# An antibody interface on an OmpA-like domain, swap by swap

The target is an OmpA-like domain-containing protein from Alphaproteobacteria.

Target sequence: MDRRAIVDIIAERLEQILPCYSLGSRARWSDKCNSGLAVIEALQIEGHTDADGSAFNNMVLSTARANSTFAAMTDREPGLIDHLNFRNQPVISVAGYGEMRPVAPNDSPEDKATNRRMDLRIIMYVPRQTEEIERIREKLSAGLSGEQP

Starting antibody, heavy and light variable domains, each numbered sequentially: VH: EVQLQESGPSLVKPSQTLSLTCSVTGDSVFYHEWSWIRKFPGNKLEYMGYIDLDGDTYYHPSLKSRISITRDTSKNQYYLQLNSVTTEDTATYYCARDRLKYWGQGTSVTVSS VL: DIVLTQSPATLSVTPGDSVSLSCRASQSVSINLHWYQQKSHESPRLLIKYASQLVSGIPSRFSGSGSGTDFTLSINSVETEDFGMYFCQQSRVSPLTFGGGTKLEIK

Co-folded model of the target and the binder:
């Protein structure tokens, strides 16, 4: 399977989803798509390796994989960097984890292939007080009208 | 700046193995995706396959039984091996990095008796 | 495999003309369609990525459009350095495939 095509499909899907759950110029919230008023805080592209080689090289490799994925996704969907969190910051970011977060034992070629992966982590904003819910609705709604309060 | 240079024989006999080298300067072969593409007489391009950051390979199905792409990080090179060639493998062969942003200059290979 | 059919096979034009080159895919490739130029004795050069994104350093007289199965490369006011071969390439479905090319020639 061609991993390049998978990355492009993921970018396409994210651009379909994020307008309803993010802020900024590309926001397209409606009560129908997001009645729960969920807002994405962060979207992290995580690179991972198997346990072969040195820990330092694996950290460098995992970070390079995450950067390469970010570049490919933003080439396919340039608007991905315009989705903002509640603090007006782009939600997308990258991280490398080297070999430190295996999902399979590193005992066989199959296990090692499973650990050599890119994960996509979506972190939601958790409001701390009820008053924030109305501010969230206000910010989500502002993107649709183009008019300021 | 990244530069790619193909090298290898310009003439190969049928049934032999074609072996080509891509020498890379300005970057490390370990951290990118490295491709082989060929252009037949008549201007037809074929994407042959690539090797990714993990060393995993992806080949055109019509070539899968006779193609091998490998890399050597100590020499900063990657290689094409094509077994059991016929005259239909006569082409200009290119190495390229990533999603075909950077190309080598190409090397002409003729397969004939 | 996805077949990309380019038309016309040859397009003869005078510098200053505006032209459109067609690429048709045998099944949808979404916007995963890229355009290359190859002049005699040179390597291919990427012009347009993802159907319509102009690559940095490519003159603005080049543009691309389309999605799904029908794609167009447009050259507004052809210049003498534009003559050569033009290929489309899809990256939606493995194996990656190229079109048969359109030759843009003088006259």
């Amino acid at each position: 399977m061609d991993r390049r095509a998978i990355v492009d499909i993921i970018a396409e899907r994210l651009e379909q989803i994020l307008p309803c759950y993010s802020l900024g110029s590309r926001a397209r919230w409606s009560d129908k798509c997001n009645s729960g008023l969920a807002v994405i805080e962060a979207l992290q592209i995580e690179g991972h390796t198997d346990a072969d080689g040195s820990a330092f090289n694996n950290m460098v490799l995992s970070t390079a994989r995450a950067n390469s994925t970010f570049a490919a996704m933003t080439d396919r969907e340039p608007g991905l960097i315009d989705h903002l969190n509640f603090r007006n910051q782009p939600v997308i970011s990258v991280a490398g984890y080297g070999e430190m977060r295996p999902v399979a034992p590193n005992d066989s070629p199959e296990d090692k292939a499973t650990n050599r992966r890119m994960d996509l982590r979506i972190i939601m904003y958790v409001p701390r007080q009820t008053e924030e819910i109305e501010r969230i609705r206000e910010k989500l709604s502002a993107g649709l009208s183009g008019e300021q309060p | 700046e990244v530069q790619l240079q193909e090298s290898g024989p310009s003439l190969v006999k049928p049934s032999q193995t074609l072996s080509l080298t891509c020498s890379v300067t300005g970057d490390s072969v370990f951290y990118h995706e490295w491709s082989w593409i060929r252009k037949f007489p008549g201007n037809k391009l074929e994407y042959m396959g690539y090797i990714d950051l993990d060393g995993d390979t992806y080949y055109h199905p019509s070539l899968k039984s006779r193609i091998s792409i490998t890399r050597d990080t100590s020499k900063n090179q990657y290689y094409l091996q094509l077994n059991s060639v016929t005259t239909e493998d006569t082409a200009t062969y290119y190495c390229a990095r990533d999603r075909l942003k950077y190309w080598g200059q190409g090397t002409s290979v003729t397969v004939s008796s | 495999d996805i077949v990309l059919t380019q038309s016309p096979a040859t397009l003869s034009v005078t510098p200053g003309d505006s032209v459109s080159l067609s690429c048709r895919a045998s099944q949808s490739v979404s916007i995963n369609l890229h355009w290359y130029q190859q002049k005699s004795h040179e390597s291919p050069r990427l012009l347009i990525k993802y159907a319509s994104q102009l690559v940095s350093g490519i003159p603005s007289r080049f543009s691309g459009s389309g999605s799904g199965t029908d794609f167009t490369l447009s050259i507004n006011s052809v210049e003498t350095e534009d003559f050569g071969m033009y290929f489309c390439q899809q990256s939606r479905v493995s194996p990656l495939t190229f079109g048969g090319g359109t030759k843009l020639e003088i006259k």

No binding has been measured for anything below; the structures and all the effects described are predictions.

## CDR-H1 and the light chain at 31 and 49

Round 1. What happens when two loop residues change together, heavy Y31F in CDR-H1 + light I31L in CDR-L1?

Prediction: the pair ranks about the same, so the working design stays as it was. Heavy Tyr31 packs against target Val60; Phe31 keeps that contact and adds Ala64. Light Leu31 rests on target Arg76, just as Ile31 does. Both swaps preserve bulky, largely nonpolar side chains, which probably explains the small effect.

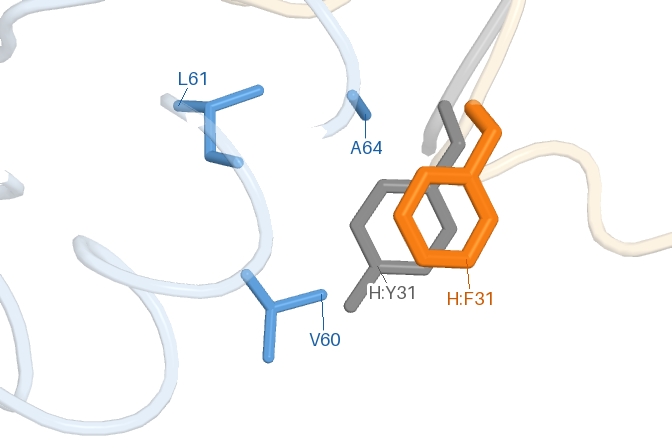
Heavy Y31F beside target Val60, Leu61 and Ala64, with the old side chain in gray, the new one in orange and the target's residues in blue. Throughout, dashed lines are the polar contacts of just the one model drawn; the description keeps to bonds found in a majority of the models.

Round 2. What if the light chain is trimmed at two places, I31V in CDR-L1 + K49A in the framework?

Prediction: this pair ranks better and becomes the working design. That is surprising from the contacts alone. Ile31 packs on target Arg76, while Val31 only grazes it. Lys49 packs on target Asp75 and forms a salt bridge with it; Ala49 has no lasting contact. Elsewhere, light Gln53 gains a hydrogen bond to the backbone of Arg76, but heavy Asp54 loses its salt bridge with Arg3. The contacts don't account for the gain, and the two swaps can't be separated.

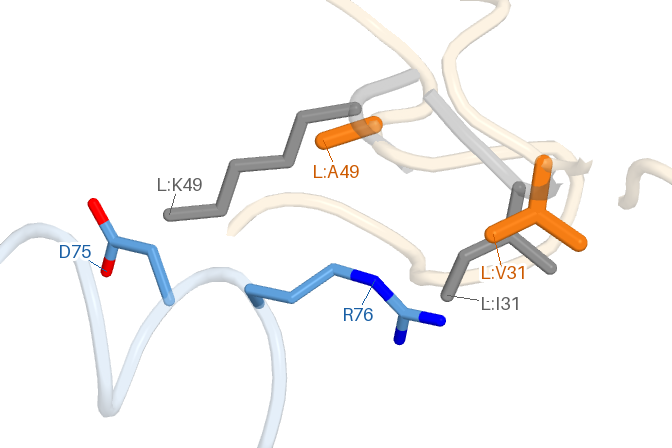
Light I31V + K49A, shown with target Asp75 and Arg76.

## Light Tyr50, heavy Tyr58 and heavy Arg99

Round 3. Can the light chain take an acid in CDR-L2 and a histidine in CDR-L3, Y50E + S91H?

Prediction: the pair is computed to be strongly unfavorable, and the working design is kept. Tyr50 hydrogen-bonds to target Asp8 and packs on Asp8 and Arg76. Ser91 sits lightly near Asp2 and Ala5. Neither replacement can be placed reliably in the model, so its new contacts are unknown. One likely cost is the loss of Tyr50's aromatic ring, which glutamate can't replace.

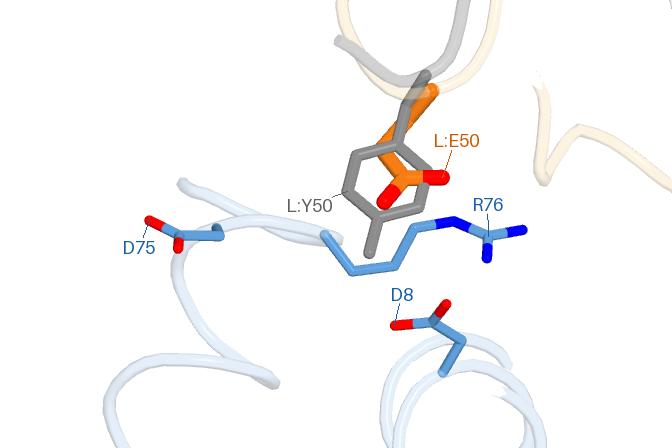
Light Y50E, shown with target Asp8, Asp75 and Arg76.

Round 4. What do two smaller heavy-chain residues do, Y58L in CDR-H2 + R99N in CDR-H3?

Prediction: they rank worse together, and neither is carried forward. Tyr58 hydrogen-bonds to and packs on target Arg3; Leu58 packs on Met1 instead. Arg99 has more to lose: it packs on Arg4, hydrogen-bonds to that residue's backbone and forms a salt bridge with Asp8. Asn99 makes only slight contact with Arg4 and Asp75. Asparagine is uncharged, so it can't replace the salt bridge, which may be part of the cost.

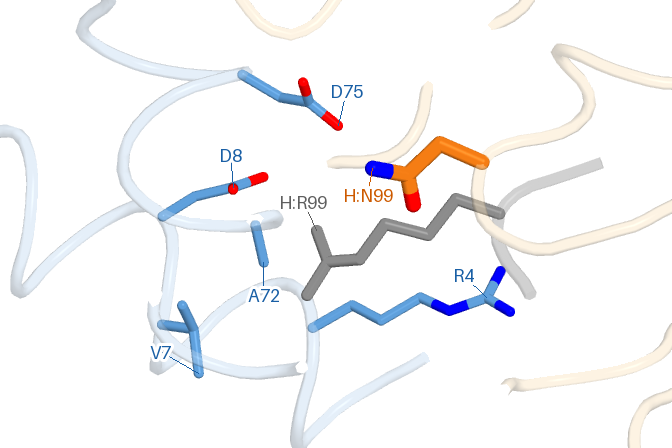
Heavy R99N, shown with target Arg4, Val7, Asp8, Ala72 and Asp75.

Round 5. Does a larger aromatic in CDR-H2 combine well with a small polar residue in CDR-L2, heavy Y58W + light Y50N?

Prediction: the combination is expected to diminish binding, and the working design stands. The whole binder shifts on the target. Heavy Trp58 leaves Arg3 to hydrogen-bond with and pack on Asp2, while light Asn50 moves from Asp8 and Arg76 to Pro78. Heavy Asp54 and Asp56 gain salt bridges with Arg3. However, heavy Arg99 and light Asn32 both lose their contacts with Asp8, as Tyr50 does. Giving up that polar cluster plausibly outweighs the new salt bridges.

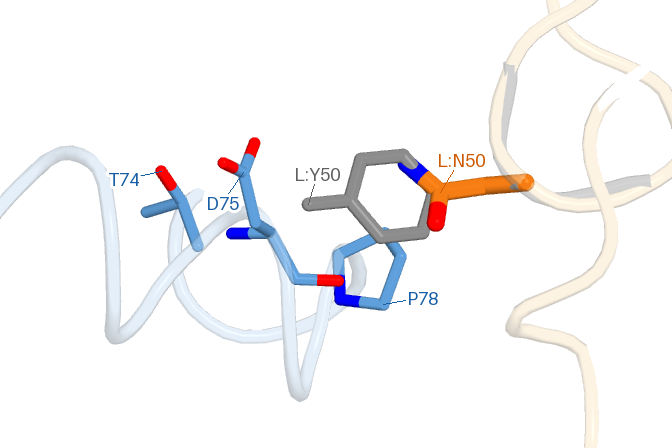
Light Y50N, with the old binder laid onto the new pose, near target Thr74, Asp75 and Pro78.

Round 6. What if the same CDR-L2 tyrosine becomes threonine while a CDR-L3 leucine becomes isoleucine, light Y50T + L96I?

Prediction: this pair also ranks worse and is left out. Again the pose moves. Thr50 packs on target Asp75 and Pro78 rather than bonding to Asp8. Position 96 has only faint contact before and after. Heavy Arg99 trades its salt bridge with Asp8 for one with Asp75 and stops packing on Arg4, and heavy Tyr58 loses its hydrogen bond to Arg3. Threonine is polar but has no ring, so it probably can't cover the surface that Tyr50 does.

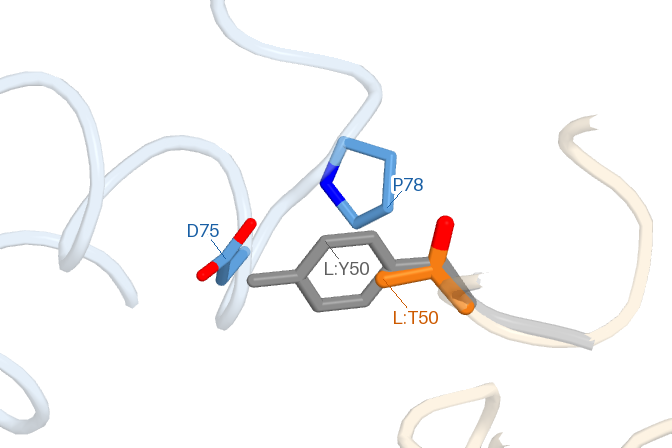
Light Y50T, with the old binder laid onto the new pose, near target Asp75 and Pro78.

Round 7. How much side chain can the heavy chain give up, with Y50S in CDR-H2 + R99G in CDR-H3?

Prediction: the pair ranks far worse, and the working design is unchanged. Heavy Tyr50 packs on target Arg4, whereas Ser50 only brushes Met1. Gly99 keeps none of Arg99's hydrogen bond, packing or salt bridge. Heavy Glu33 also loses its salt bridge with Arg4. New salt bridges from Asp54 and Asp56 to Arg3 don't appear to compensate. Both swaps remove bulk, and glycine has no side chain to make contacts, so a large loss is reasonable.

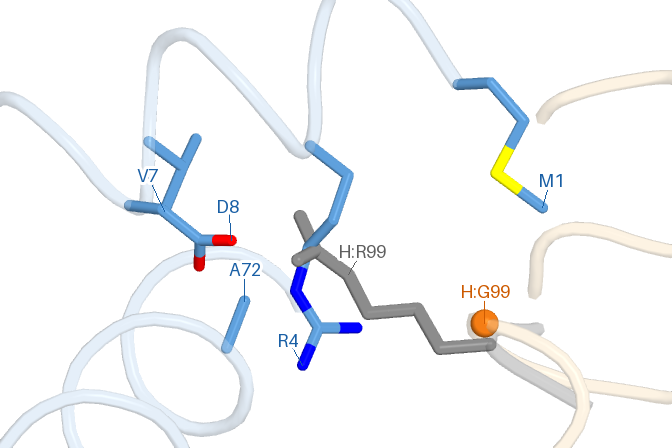
Heavy R99G, shown with target Met1, Arg4, Val7, Asp8 and Ala72.

## CDR-H2 at 54, and the CDR3 loops

Round 8. Is a longer acid in CDR-H2 useful alongside a threonine in CDR-L1, heavy D54E + light N32T?

Prediction: the two are computed to be unfavorable together, so neither is kept. Heavy Glu54 holds the same salt bridge with target Arg65 that Asp54 makes. On the light chain, Asn32 hydrogen-bonds to Asp8, but Thr32 merely skims it. That lost bond is one candidate for the drop, though the pair doesn't isolate it.

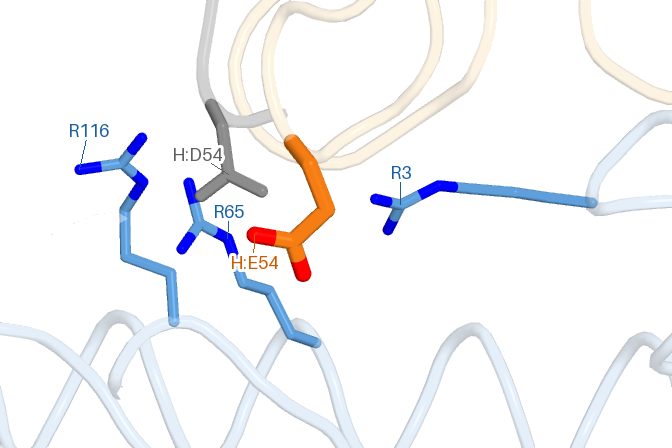
Heavy D54E, shown with target Arg3, Arg65 and Arg116.

Round 9. What follows from changing both CDR3 loops, heavy D98Y + light V93T?

Prediction: a large loss is expected, and the working design remains. The contacts say little about why. Heavy residue 98 lies only lightly against target Arg4 in either form, and light residue 93 goes from a faint touch on Asp2 to nothing lasting. Two salt bridges even appear, heavy Asp56 with Arg3 and light Arg92 with Glu12. Tyrosine does remove a negative charge close to the positive Arg4, which may contribute.

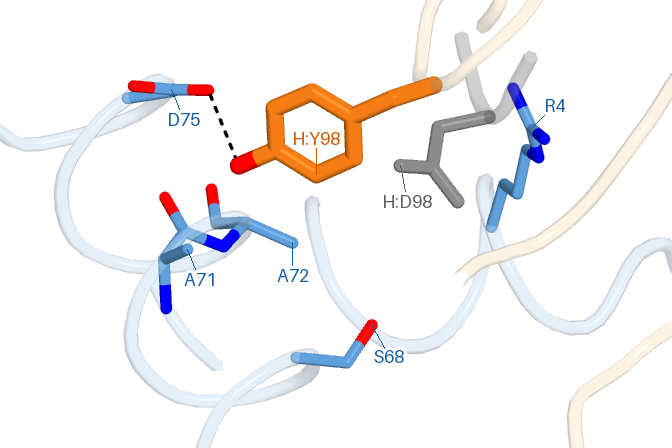
Heavy D98Y, shown with target Arg4, Ser68, Ala71, Ala72 and Asp75.

Round 10. Does restoring isoleucine in CDR-L1 help when CDR-L3 also changes, light V31I + S94N?

Prediction: no, the pair ranks worse, and Val31 and Ser94 stay. Locally, nothing looks lost: Ile31 again packs on target Arg76, and Asn94 keeps Ser94's hydrogen bond to Asp2. Farther away, heavy Tyr58 gives up both its hydrogen bond to Arg3 and its packing there. That may explain the drop, but why these swaps would cause it is unclear.

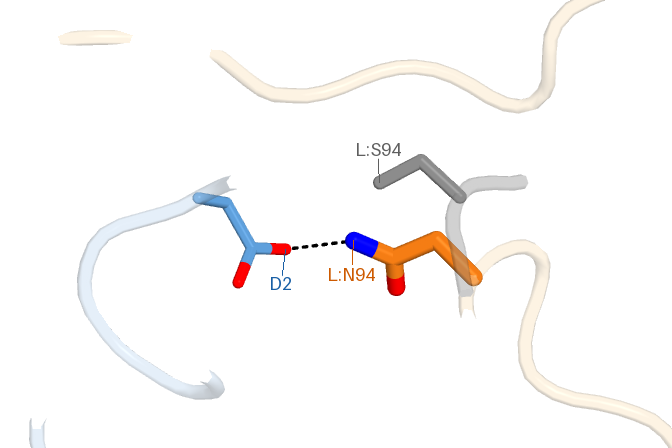
Light S94N, shown with target Asp2.

## CDR-L1 at 32 and the framework at 49

Round 11. What if one acid is removed from CDR-H2 and another added in CDR-L1, heavy D54S + light N32D?

Prediction: the exchange is predicted to boost binding, and both swaps enter the working design. Heavy Ser54 replaces Asp54's salt bridge to target Arg65 with a hydrogen bond. Light Asn32 hydrogen-bonds to Asp8; Asp32 instead packs on Arg76 and forms a salt bridge with it, despite sitting close to the like-charged Asp8. Pairing opposite charges at Arg76 is a plausible source of the gain, though the two swaps were not tried apart.

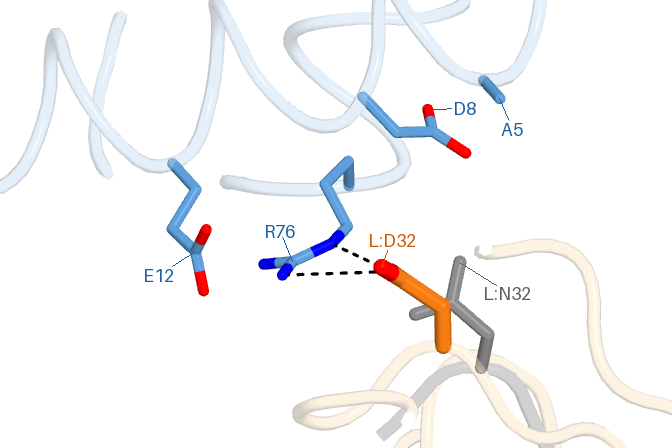
Light N32D, shown with target Ala5, Asp8, Glu12 and Arg76.

Round 12. With Asp32 in place, what does a framework lysine do beside a CDR-L3 proline, light A49K + L96P?

Prediction: the pair ranks better and becomes the new working design. Lys49 regains the packing and salt bridge with target Asp75 that Ala49 lacks. Pro96, like Leu96, scarcely meets Asp2. Heavy Tyr58 now packs on Met1 and Asp2. Lysine's charge suits Asp75, a likely advantage, but K49A also came in a pair that ranked better, so the value of this position is unsettled.

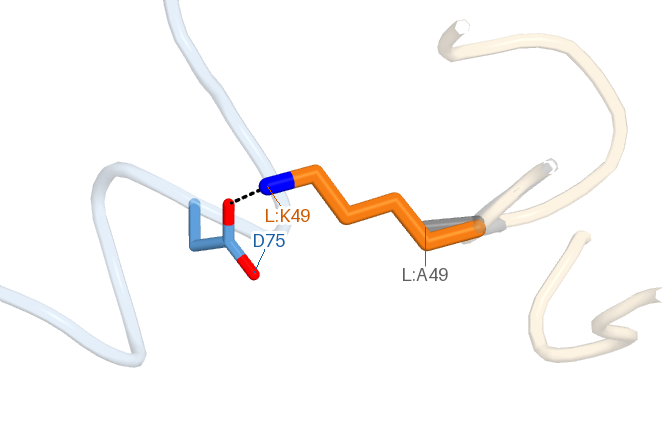
Light A49K, shown with target Asp75.

## CDR-H1 at 35 and CDR-H2 at 58

Round 13. Can the heavy chain carry an arginine in CDR-H1 and a threonine in CDR-H2, S35R + Y58T?

Prediction: the pair ranks worse, and the working design holds. Ser35 hydrogen-bonds to target Arg4; Arg35 turns to a salt bridge with Asp2. Thr58 has no lasting contact where Tyr58 packs on Met1 and Asp2. Meanwhile, heavy Glu33 loses its salt bridge with Arg4, and heavy Tyr47 its hydrogen bond there. A new positive charge near the positive Arg4 may disturb that group.

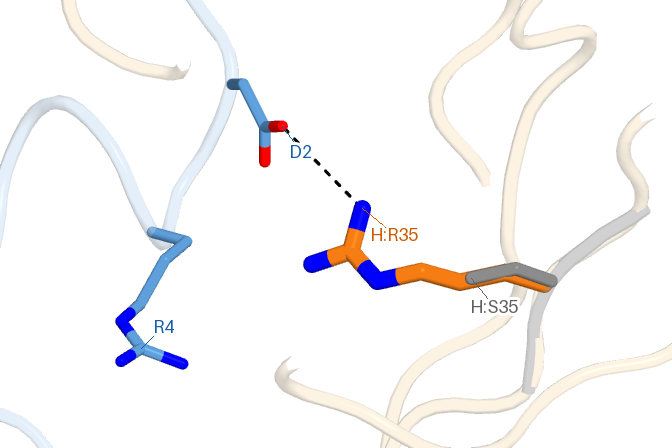
Heavy S35R, shown with target Asp2 and Arg4.

Round 14. What if CDR-H2 gains a positive charge while CDR-L1 loses a negative one, heavy Y58K + light D32V?

Prediction: the two are computed to be strongly unfavorable, and neither is adopted. Heavy Lys58 does form a salt bridge with target Asp2, but Tyr58's packing on Met1 and Asp2 goes. Light Val32 only grazes Asp8 and loses Asp32's salt bridge with Arg76. Heavy Asp56 also drops its salt bridge with Arg3. Valine has no charge to offer Arg76, which probably accounts for some of the loss.

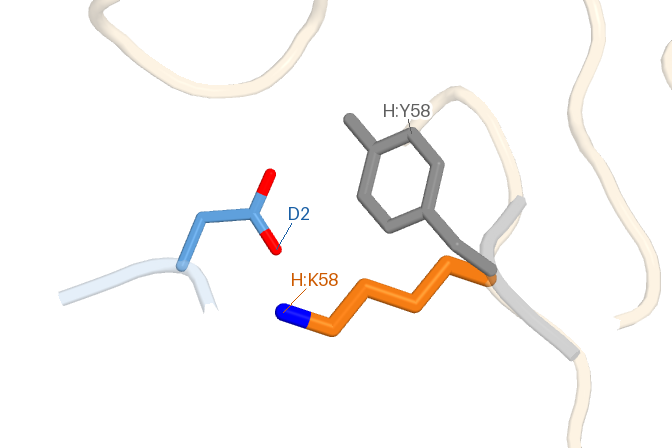
Heavy Y58K, with the old binder laid onto the new pose, near target Asp2.

## The finished interface

The best design is the one set in round 12, predicted to rank far better than the start. It differs by heavy D54S and light I31V, N32D and L96P; light residue 49 is lysine again, as at the outset.

Best design, heavy and light variable domains: VH: EVQLQESGPSLVKPSQTLSLTCSVTGDSVFYHEWSWIRKFPGNKLEYMGYIDLSGDTYYHPSLKSRISITRDTSKNQYYLQLNSVTTEDTATYYCARDRLKYWGQGTSVTVSS VL: DIVLTQSPATLSVTPGDSVSLSCRASQSVSVDLHWYQQKSHESPRLLIKYASQLVSGIPSRFSGSGSGTDFTLSINSVETEDFGMYFCQQSRVSPPTFGGGTKLEIK

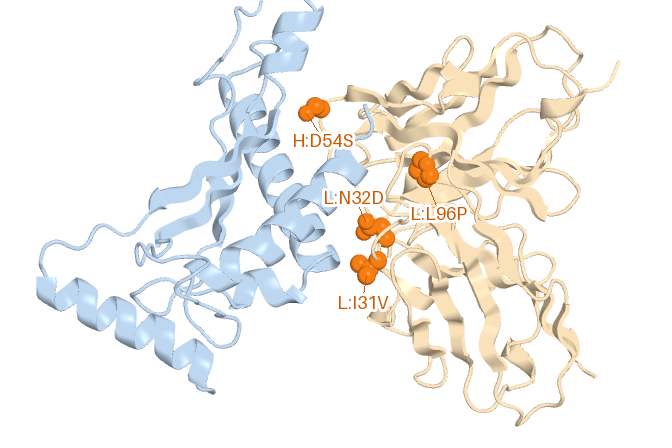
The whole final complex, with the target in pale blue, the binder in pale orange and the side chains that differ from the start as orange spheres.

## What this target wants from a binder

The modelled site mixes charges with a small greasy patch, and the predictions favor a binder that matches both. Target Arg3 and Arg4 call for acids: heavy Asp52 and Asp56 pair with Arg3, and Glu33 with Arg4. These three were never swapped, so their importance is read from contacts alone. Target Asp8 is met by heavy Arg99, where both smaller, uncharged replacements came in losing pairs.

Aromatic residues matter too. Light Tyr50 lies against Asp8, Asp75 and Arg76, and glutamate, asparagine and threonine there all came in pairs that ranked worse. Heavy Tyr58 shows the same pattern with leucine, tryptophan, threonine and lysine, so tyrosine is the safest choice, although every one of those swaps had a partner. The greasy patch, Val60, Leu61 and Ala64, takes heavy Phe30, Leu53 and either Tyr or Phe at 31.

At light 32, an acid facing Arg76 looks best, while threonine and valine fared poorly in their pairs. Heavy 54 seems not to need a charge, since serine came in a pair that ranked better. Light 49 remains open.

The predictions advise against shrinking heavy Tyr50 and Arg99 together, and urge caution with arginine at heavy 35 or tyrosine at heavy 98. They also warn that one new salt bridge seldom makes up for disturbing the contacts around Arg3, Arg4 and Asp8.